# Mutations in an antibody Fv against an IS110-like transposase domain

The Fv covered a surface of strand, helix and loop residues on a bacterial transposase IS110-like N-terminal domain-containing protein, where leucines and a phenylalanine lay among charged and polar side chains. All structures and binding effects were computed rather than measured, and may be mistaken.

Target sequence: MTESSDYESVQVFIGVDAGKDTRHAVAVNRSGKCLFDKTLPNDETTLRLLISDLKLHGQILLVVDQPATIGA

Starting Fv: VH: EVQLVESGGGLVQPGGSLRLSCAASGFAFNELTMNWVRQAPGKGLEWVGQIGYSNNDYTTHYAESVKGRFTISRDDSKNSLYLQMNSLKTEDTAVYYCARDGVVSDSPDYWGQGTTVTVSS VL: DIVMTQTPLSLSVTPGQPASISCKSSQSLVNDDGYNLLNWVLQKPGQSPQRLIYEASDRDSGVPDRFSGSGSGTDFTLKISRVEAEDVGVYYCMQNYGDTTFGQGTKLEIK

Predicted starting complex, target first:
């Protein structure tokens, strides 16, 4: 579990919908402005690099919306 | 850390050809539009063109001044961007920069150090 | 092509004083979502260009808050509230509404 100690300090909210072959990632700032909305390959390195760029805009809260972790 | 390193510049005669390369690292190269921008000696910045990524099937766009003579390509497996320059003219003399579009914007946010092309008789 | 016109083309400023640079576009830079697709780029002496501001008023990471962008449509302004020695260089406005074009540049010097 990531220890986010202060929700009010978060500046960028990232939601990732993990699909079978691709991921859909949406980033919004605290005012609700969409910073990006991308369909990404299912590749952890690409996602990590994207998040690294987004950290330049402030503290991040990452939320991953995935199906139950079953043998899918 | 984001890095962009251009190479391949040099001296070439009018009518000649030259191929520039740009090596990228530290960011998701395959998910960003890439640009070439040039600067003639003592002059301002001039956009040369761009190439998209898989989201638009690698669509290219070119400034009118280079259309038909320059070709932009990329190889995502090598994190590399290329500029093939044919039928070079003296007015193509410039420092050529590789630049990426930003993650949260659709405009160049990070630029390389540039490589110098001199087209002279 | 969208023509970008900057004024002044040269600016000499005493350290600690404000500076203001105007950029006008030949057509509106507002996209369908209401964002102004206008950027400010600085090229310091002997260096590669660096973007300072995107979408007219949003500062890139690491850009000091003495830099501010404003304007909409066709008229845009970059302001530096207190010019410092490190701010010397050439400032370009750059639009990304269509195929990218730059203004002529404004050279900022310290006097």
């Amino acid at each position: 579990m990531t220890e986010s100690s202060d929700y009010e300090s978060v500046q960028v909210f990232i939601g990732v919908d993990a699909g079978k072959d691709t991921r859909h990632a949406v980033a919004v700032n605290r005012s609700g402005k969409c910073l990006f909305d991308k369909t990404l390959p299912n590749d952890e390195t690409t996602l990590r690099l994207l998040i690294s760029d987004l950290k330049l805009h402030g503290q991040i809260l990452l939320v991953v919306d995935q199906p139950a972790t079953i043998g899918a | 850390e984001v890095q962009l390193v251009e190479s391949g510049g040099g001296l070439v005669q009018p009518g000649g050809s030259l191929r520039l390369s740009c090596a990228a690292s530290g960011f998701a190269f395959n998910e960003l539009t890439m640009n070439w921008v040039r600067q003639a000696p003592g002059k301002g910045l001039e956009w040369v063109g761009q190439i998209g990524y898989s989201n638009n099937d690698y669509t290219t766009h070119y400034a009118e001044s280079v259309k038909g003579r320059f070709t932009i390509s990329r190889d995502d497996s090598k994190n590399s961007l290329y500029l093939q320059m044919n039928s070079l003219k003296t007015e193509d003399t410039a420092v050529y920069y590789c630049a990426r579009d930003g993650v949260v914007s659709d405009s160049p946010d990070y630029w390389g150090q540039g490589t110098t092309v001199t087209v002279s008789s | 092509d969208i023509v970008m016109t900057q004024t002044p083309l040269s600016l000499s400023v005493t350290p600690g004083q404000p500076a203001s640079i105007s950029c006008k576009s030949s057509q509106s830079l507002v996209n369908d979502d209401g964002y102004n697709l206008l950027n400010w780029v600085l090229q310091k002496p002997g260096q590669s260009p660096q973007r300072l501001i995107y979408e007219a008023s949003d500062r890139d990471s690491g850009v000091p808050d003495r830099f501010s962008g404003s304007g909409s449509g066709t008229d845009f302004t970059l302001k530096i509230s207190r010019v410092e020695a490190e701010d010397v260089g050439v400032y370009y406005c750059m639009q990304n509404y269509g195929d990218t074009t730059f203004g002529q540049g404004t050279k900022l010097e310290i006097k």

The prefixes H: and L: mark the binder's heavy and light chains, each numbered sequentially; unprefixed residues belong to the target. Each variant was made from and compared with the running best, initially the starting Fv.

## Variant 1: H:Tyr53→Phe/H:Arg100→Gly

H:Tyr53 in CDR-H2 had hydrogen-bonded to Lys38, and H:Arg100 in CDR-H3 had formed a salt bridge with target Asp53. Replacing them was predicted to weaken binding greatly. The Fv could not be placed reliably, plausibly because both polar links were removed.

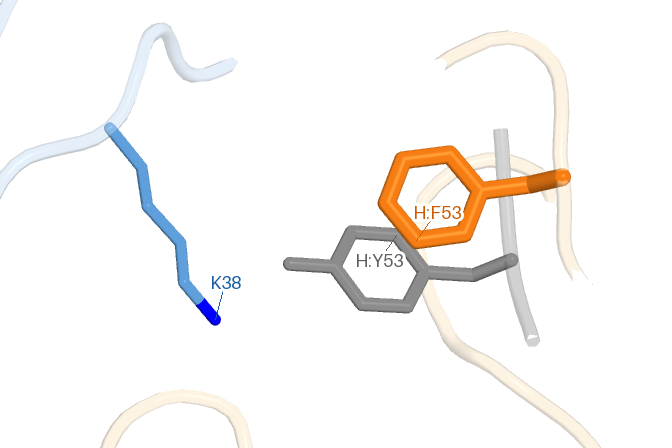
H:Tyr53→Phe beside Lys38, with the old side chain gray, the new one orange and the target blue. Throughout, dashed lines are the polar contacts of just the one model drawn; the text counts only contacts that most of the models share.

## Variant 2: H:Glu31→Ile

H:Glu31 in CDR-H1 had rested against Leu40. With isoleucine, the Fv was expected to be a stronger binder and became the running best. H:Ile31 packed against Phe36, Leu40, Thr46 and Leu50, a largely nonpolar patch that probably suited a branched hydrocarbon better than a carboxylate. Thr46 also gained packing from H:Ala28 and a hydrogen bond from H:Asn30, while H:Asp106 formed a salt bridge with Lys38.

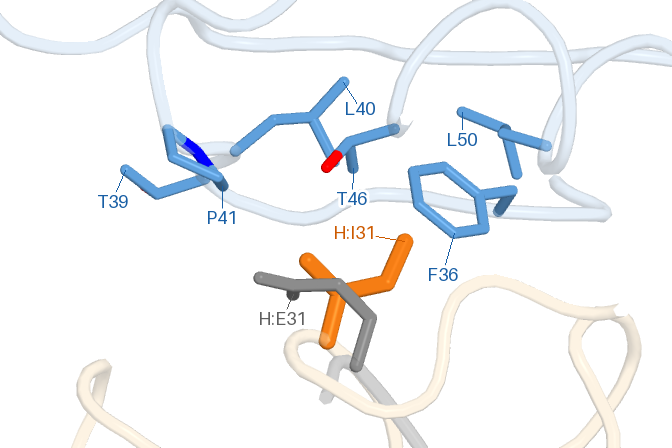
H:Glu31→Ile with Phe36, Leu40, Thr46 and Leu50.

## Variant 3: H:Ala28→Met/H:Leu32→Gln/L:Tyr54→Phe

In CDR-H1, H:Ala28 had contacted Thr46 and H:Leu32 had grazed Lys38; framework L:Tyr54 had brushed Leu35 and His57. This variant was much less likely to bind, by the model. No dependable binding mode emerged. Methionine may have crowded the helix, although no mutation was isolated.

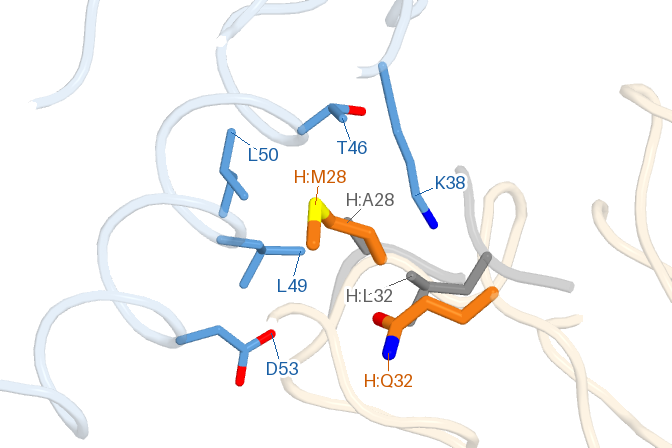
H:Ala28→Met/H:Leu32→Gln with Lys38, Thr46 and Leu49.

## Variant 4: H:Val103→Tyr/L:Tyr35→Glu/L:Asp58→Tyr

H:Val103 in CDR-H3 had nestled among Phe36, Leu50, Asp53 and Leu54. Lys33 had packed against L:Tyr35 in CDR-L1 and paired with L:Asp58 in CDR-L2. Predicted binding weakened sharply, leaving no well-defined complex. Tyrosine was perhaps too large for the valine's site, and a charge partner of Lys33 was also removed.

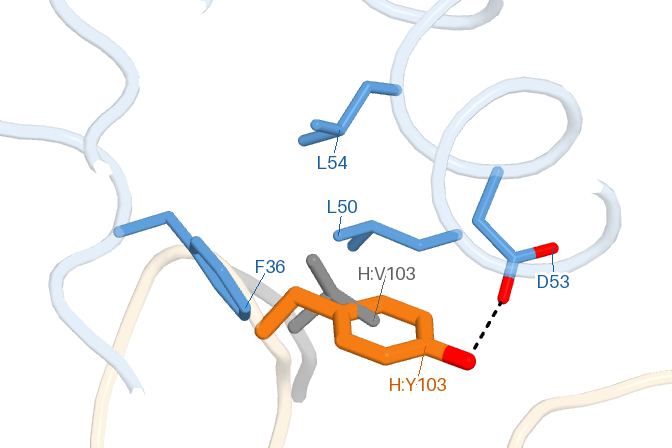
H:Val103→Tyr with Phe36, Leu50, Asp53 and Leu54.

## Variant 5: H:Phe27→Leu/L:Tyr54→Pro/L:Ser61→Gly

H:Phe27 in CDR-H1 had skimmed Leu49 and Asp53, as L:Tyr54 had Leu35 and His57. L:Ser61 in CDR-L2 had contacted Leu56 and hydrogen-bonded to its backbone. The combination was expected to be a weaker binder. H:Leu27 only grazed Leu49, both light-chain positions disengaged, and the H:Ala28 and H:Asp106 contacts disappeared. Proline and glycine may have altered the backbone around CDR-L2.

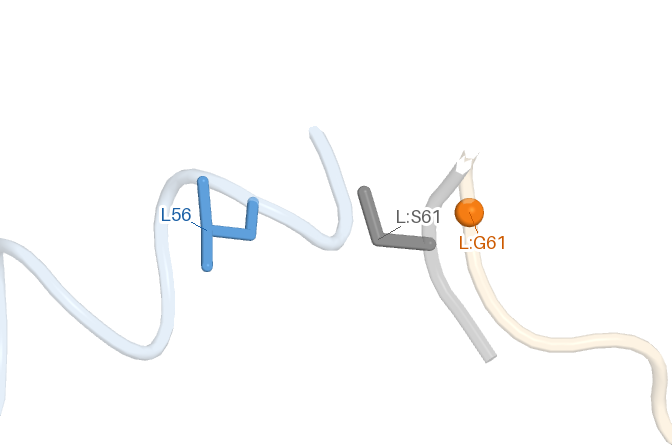
L:Ser61→Gly beside Leu56.

## Variant 6: H:Ala28→Tyr/H:Asp106→Tyr

H:Ala28 had lain against Thr46, and H:Asp106 in CDR-H3 had paired with Lys38. By the model, the tyrosines made binding far less likely. With no reliable complex to inspect, crowding at the helix and the lost charge both remained possible causes.

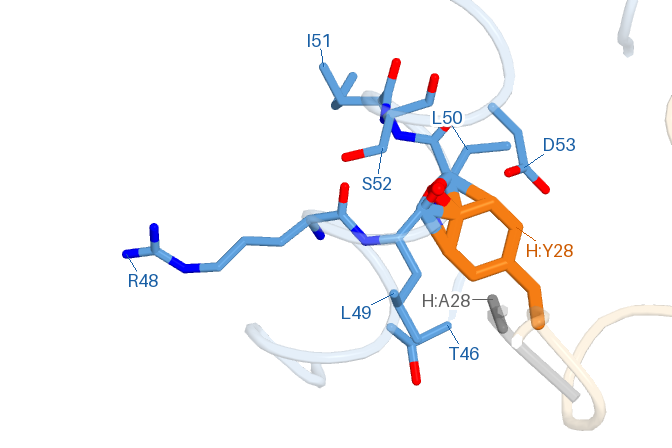
H:Ala28→Tyr with Thr46, Leu49, Leu50 and Asp53.

## Variant 7: H:Val103→Thr/L:Tyr35→Lys

H:Val103 had touched Phe36, Leu50, Asp53 and Leu54, while L:Tyr35 had leaned on Lys33. These mutations were predicted to weaken binding. Threonine retained Phe36 and Leu54 and hydrogen-bonded to Asp53, but lost Leu50. L:Lys35 merely brushed Cys34, possibly repelled by the like charge of Lys33.

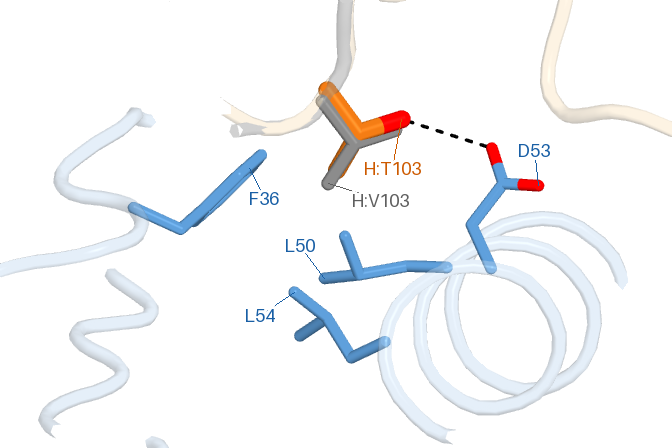
H:Val103→Thr with Phe36, Leu50, Asp53 and Leu54.

## Variant 8: H:Tyr53→Asp/H:Val103→Thr

In the running best, H:Tyr53 had only grazed Lys38 and Thr39, and H:Val103 had sat against Phe36, Leu50, Asp53 and Leu54. The pair was predicted to strengthen binding and was carried forward. H:Asp53 replaced H:Asp106 as the salt-bridge partner of Lys38, and H:Thr103 again lost Leu50 while hydrogen-bonding to target Asp53. Lys38 also gained a hydrogen bond from the H:Ile31 backbone and packing from H:Asn55, which bonded to the Thr39 backbone. This network along the strand may explain the gain, though neither mutation was tested alone.

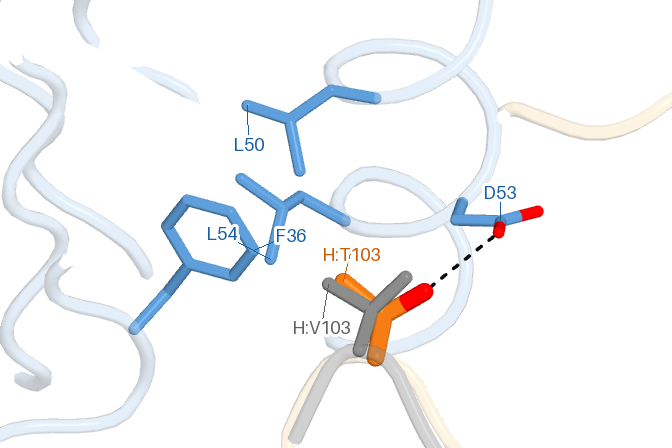
H:Val103→Thr amid Phe36, Leu50, Asp53 and Leu54.

## Variant 9: H:Ile31→Arg/H:Thr103→Trp

H:Ile31 had covered the patch around Leu40, and H:Thr103 had met Phe36, Asp53 and Leu54. A far weaker binder was expected, and its position on the target was unresolved. Both sites probably lacked room for such large residues, and arginine would bring charge among leucines.

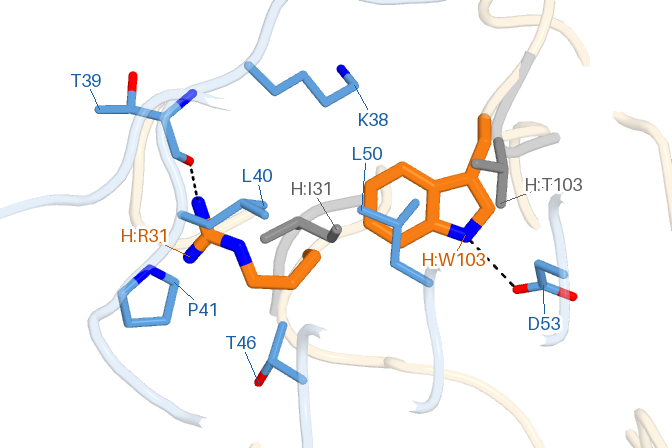
H:Ile31→Arg/H:Thr103→Trp with Lys38, Leu40, Leu50 and Asp53.

## Variant 10: H:Asn30→Ser/H:Asp53→Tyr/H:Ser105→Gly

H:Asn30 in CDR-H1 had hydrogen-bonded to Thr46 and H:Asp53 had paired with Lys38; H:Ser105 in CDR-H3 had lacked a stable contact. The model rated this variant less likely to bind. All the new residues made only glancing contacts. H:Ile31 gained Pro41 but lost Leu50 and its bond to Lys38, which also parted from H:Asn55. The H:Asp106 salt bridge returned, apparently without compensating.

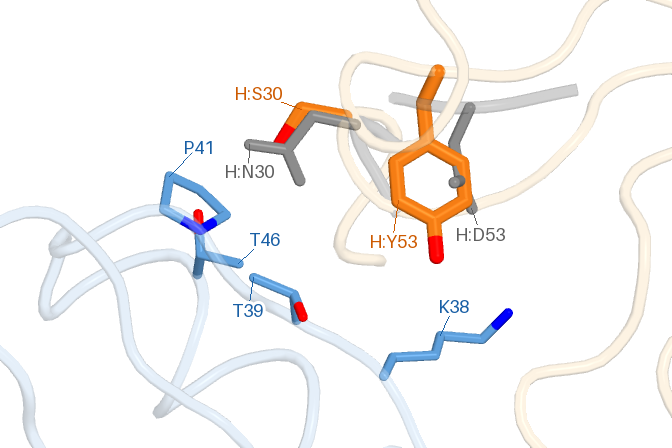
H:Asn30→Ser/H:Asp53→Tyr with Lys38, Thr39, Pro41 and Thr46.

## Variant 11: H:Leu32→Ser/H:Asn55→Trp

H:Leu32 had brushed Lys38, while H:Asn55 in CDR-H2 had contacted Lys38 and Thr39, hydrogen-bonding to the latter's backbone. Binding was predicted to weaken. Serine still brushed Lys38, tryptophan spread over Thr39, Leu40 and Pro41, and L:Tyr54 settled against His57. The added packing seemingly did not offset losing the backbone bond and the contact between H:Ile31 and Leu50.

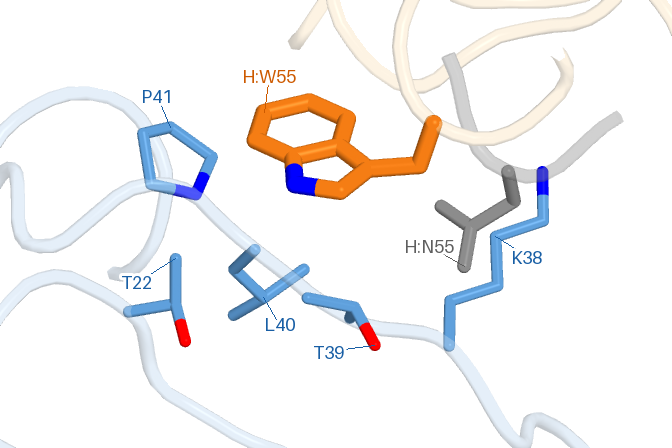
H:Asn55→Trp with Lys38, Thr39, Leu40 and Pro41.

## Variant 12: H:Thr103→Gly

H:Thr103 had packed against Phe36, Asp53 and Leu54, with a hydrogen bond to Asp53. This mutation alone was predicted to weaken binding greatly. Glycine scarcely reached Leu35 and Phe36, suggesting that a side chain was needed to fill the space between strand and helix.

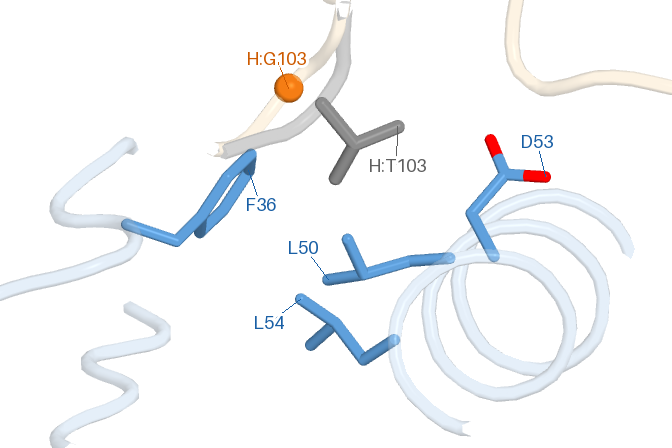
H:Thr103→Gly with Phe36, Leu50, Asp53 and Leu54.

## Variant 13: H:Asn55→Thr/L:Asn31→Asp

H:Asn55 had engaged Lys38 and Thr39, whereas L:Asn31 in CDR-L1 had made no lasting contact. The resulting Fv was expected to be a weaker binder. Threonine touched only Thr39, perhaps being too short for the backbone hydrogen bond. L:Asp31 remained unengaged, and H:Ile31 lost Leu50.

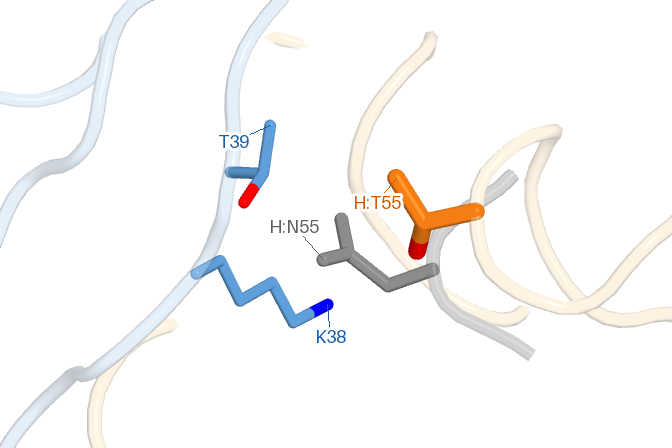
H:Asn55→Thr beside Lys38 and Thr39.

## Variant 14: H:Val104→Arg

H:Val104 in CDR-H3 had rested on Leu35 and His57. Arginine made binding less likely, by the model. It kept both contacts, reached Leu54 and hydrogen-bonded to His57, but H:Ile31 lost Phe36. That loss, or the cost of partly burying a charge, may have outweighed the additions.

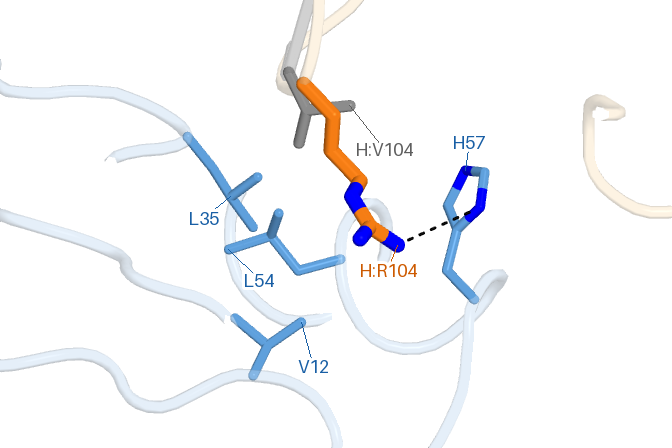
H:Val104→Arg with Leu35, Leu54 and His57.

## Variant 15: H:Phe27→Ile/H:Asn55→Gln/L:Tyr54→His

H:Phe27 had skimmed Leu49 and Asp53, H:Asn55 had engaged Lys38 and Thr39, and L:Tyr54 had grazed His57. The variant was expected to be a much weaker binder. Isoleucine still skimmed Leu49, glutamine kept the Thr39 backbone bond but left Lys38, and histidine disengaged. These modest changes did not explain so large an effect.

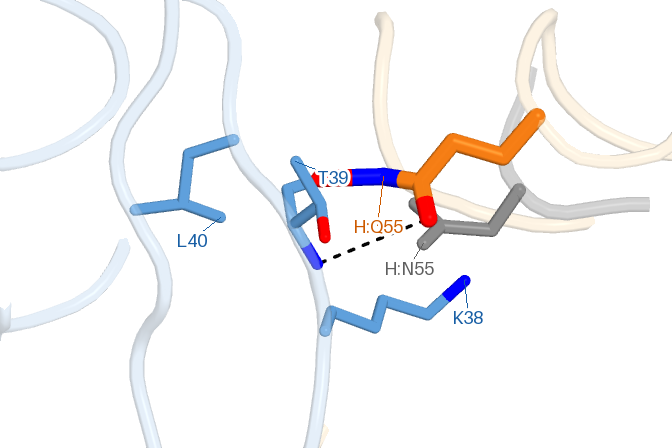
H:Asn55→Gln with Lys38, Thr39 and Leu40.

## Variant 16: H:Asn30→Val/H:Thr103→Val/L:Thr100→Ile

H:Asn30 and H:Thr103 had hydrogen-bonded to Thr46 and Asp53, respectively; L:Thr100 in CDR-L3 had lacked a persistent contact. More likely to bind by the model, this variant became the running best. H:Val30 met Pro41, H:Val103 kept the packing against Phe36, Asp53 and Leu54, and L:Ile100 stayed unengaged. H:Ile31 lost Thr46. Nonpolar side chains shed water more cheaply, which may have repaid the lost hydrogen bonds, but the individual contributions were not separated.

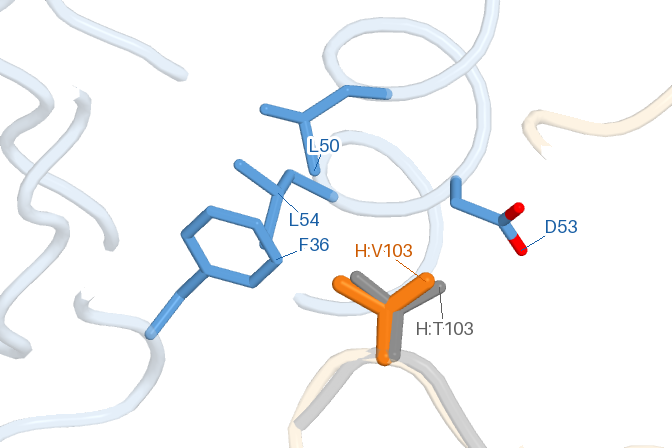
H:Thr103→Val with Phe36, Leu50, Asp53 and Leu54.

## Variant 17: H:Asp53→Trp/H:Arg100→His/L:Glu55→His

H:Asp53, H:Arg100 and L:Glu55 (CDR-L2) had formed salt bridges with target Lys38, Asp53 and Lys33, respectively. Their replacement was predicted to weaken binding severely. Tryptophan lay against Lys38, H:His100 disengaged, and L:His55 only brushed Lys33. CDR-H1 traded Pro41 for Thr46 and Leu49, and Lys38 lost its links to H:Ile31 and H:Asn55. Loss of charge pairing was the likeliest cause.

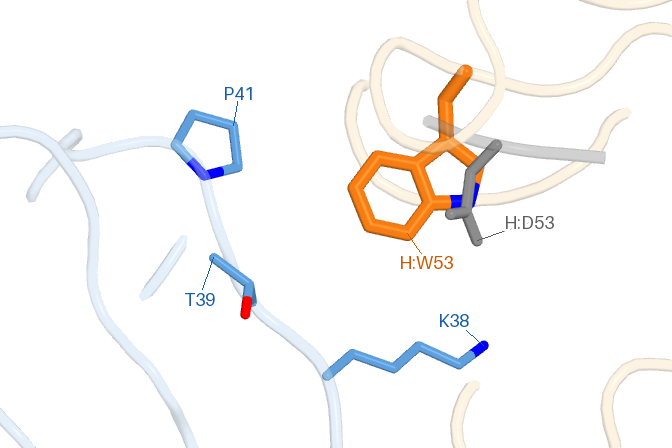
H:Asp53→Trp with Lys38, Thr39 and Pro41.

## H:Asn30→Val/H:Glu31→Ile/H:Tyr53→Asp/L:Thr100→Ile

Variant 16 was the best overall and was expected to be a much stronger binder than the starting Fv. It carried H:Val30, H:Ile31, H:Asp53 and L:Ile100, with H:Val103 restored.

Final Fv: VH: EVQLVESGGGLVQPGGSLRLSCAASGFAFVILTMNWVRQAPGKGLEWVGQIGDSNNDYTTHYAESVKGRFTISRDDSKNSLYLQMNSLKTEDTAVYYCARDGVVSDSPDYWGQGTTVTVSS VL: DIVMTQTPLSLSVTPGQPASISCKSSQSLVNDDGYNLLNWVLQKPGQSPQRLIYEASDRDSGVPDRFSGSGSGTDFTLKISRVEAEDVGVYYCMQNYGDITFGQGTKLEIK

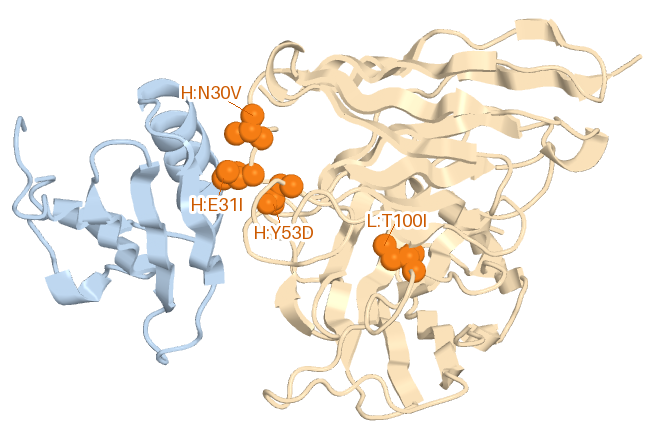
The final complex, with the target pale blue, the binder pale orange and side chains differing from the start as orange spheres.

The predictions favored compact nonpolar side chains on the target's hydrophobic surface: H:Ile31 against Phe36, Leu40 and Leu50, H:Val103 against Phe36 and Leu54, and H:Val104 against Leu35 and His57. Single mutations supported the importance of each position, and H:Thr103 was also tolerated.

Around this core, the favored designs matched charges, pairing H:Asp53 with Lys38, H:Arg100 with target Asp53, and L:Glu55 with Lys33. H:Asn55 bonded to the Thr39 backbone and L:Tyr54 to His57, while H:Val30 covered Pro41 and L:Tyr35 flanked Lys33. These preferences were less certain because they rested on combined mutations.

The predictions disfavored charge at the nonpolar sites and glycine in place of H:Val103. They also disfavored combinations that stripped away salt bridges, replaced H:Asn55, or put bulky residues in place of H:Ala28 or H:Val103.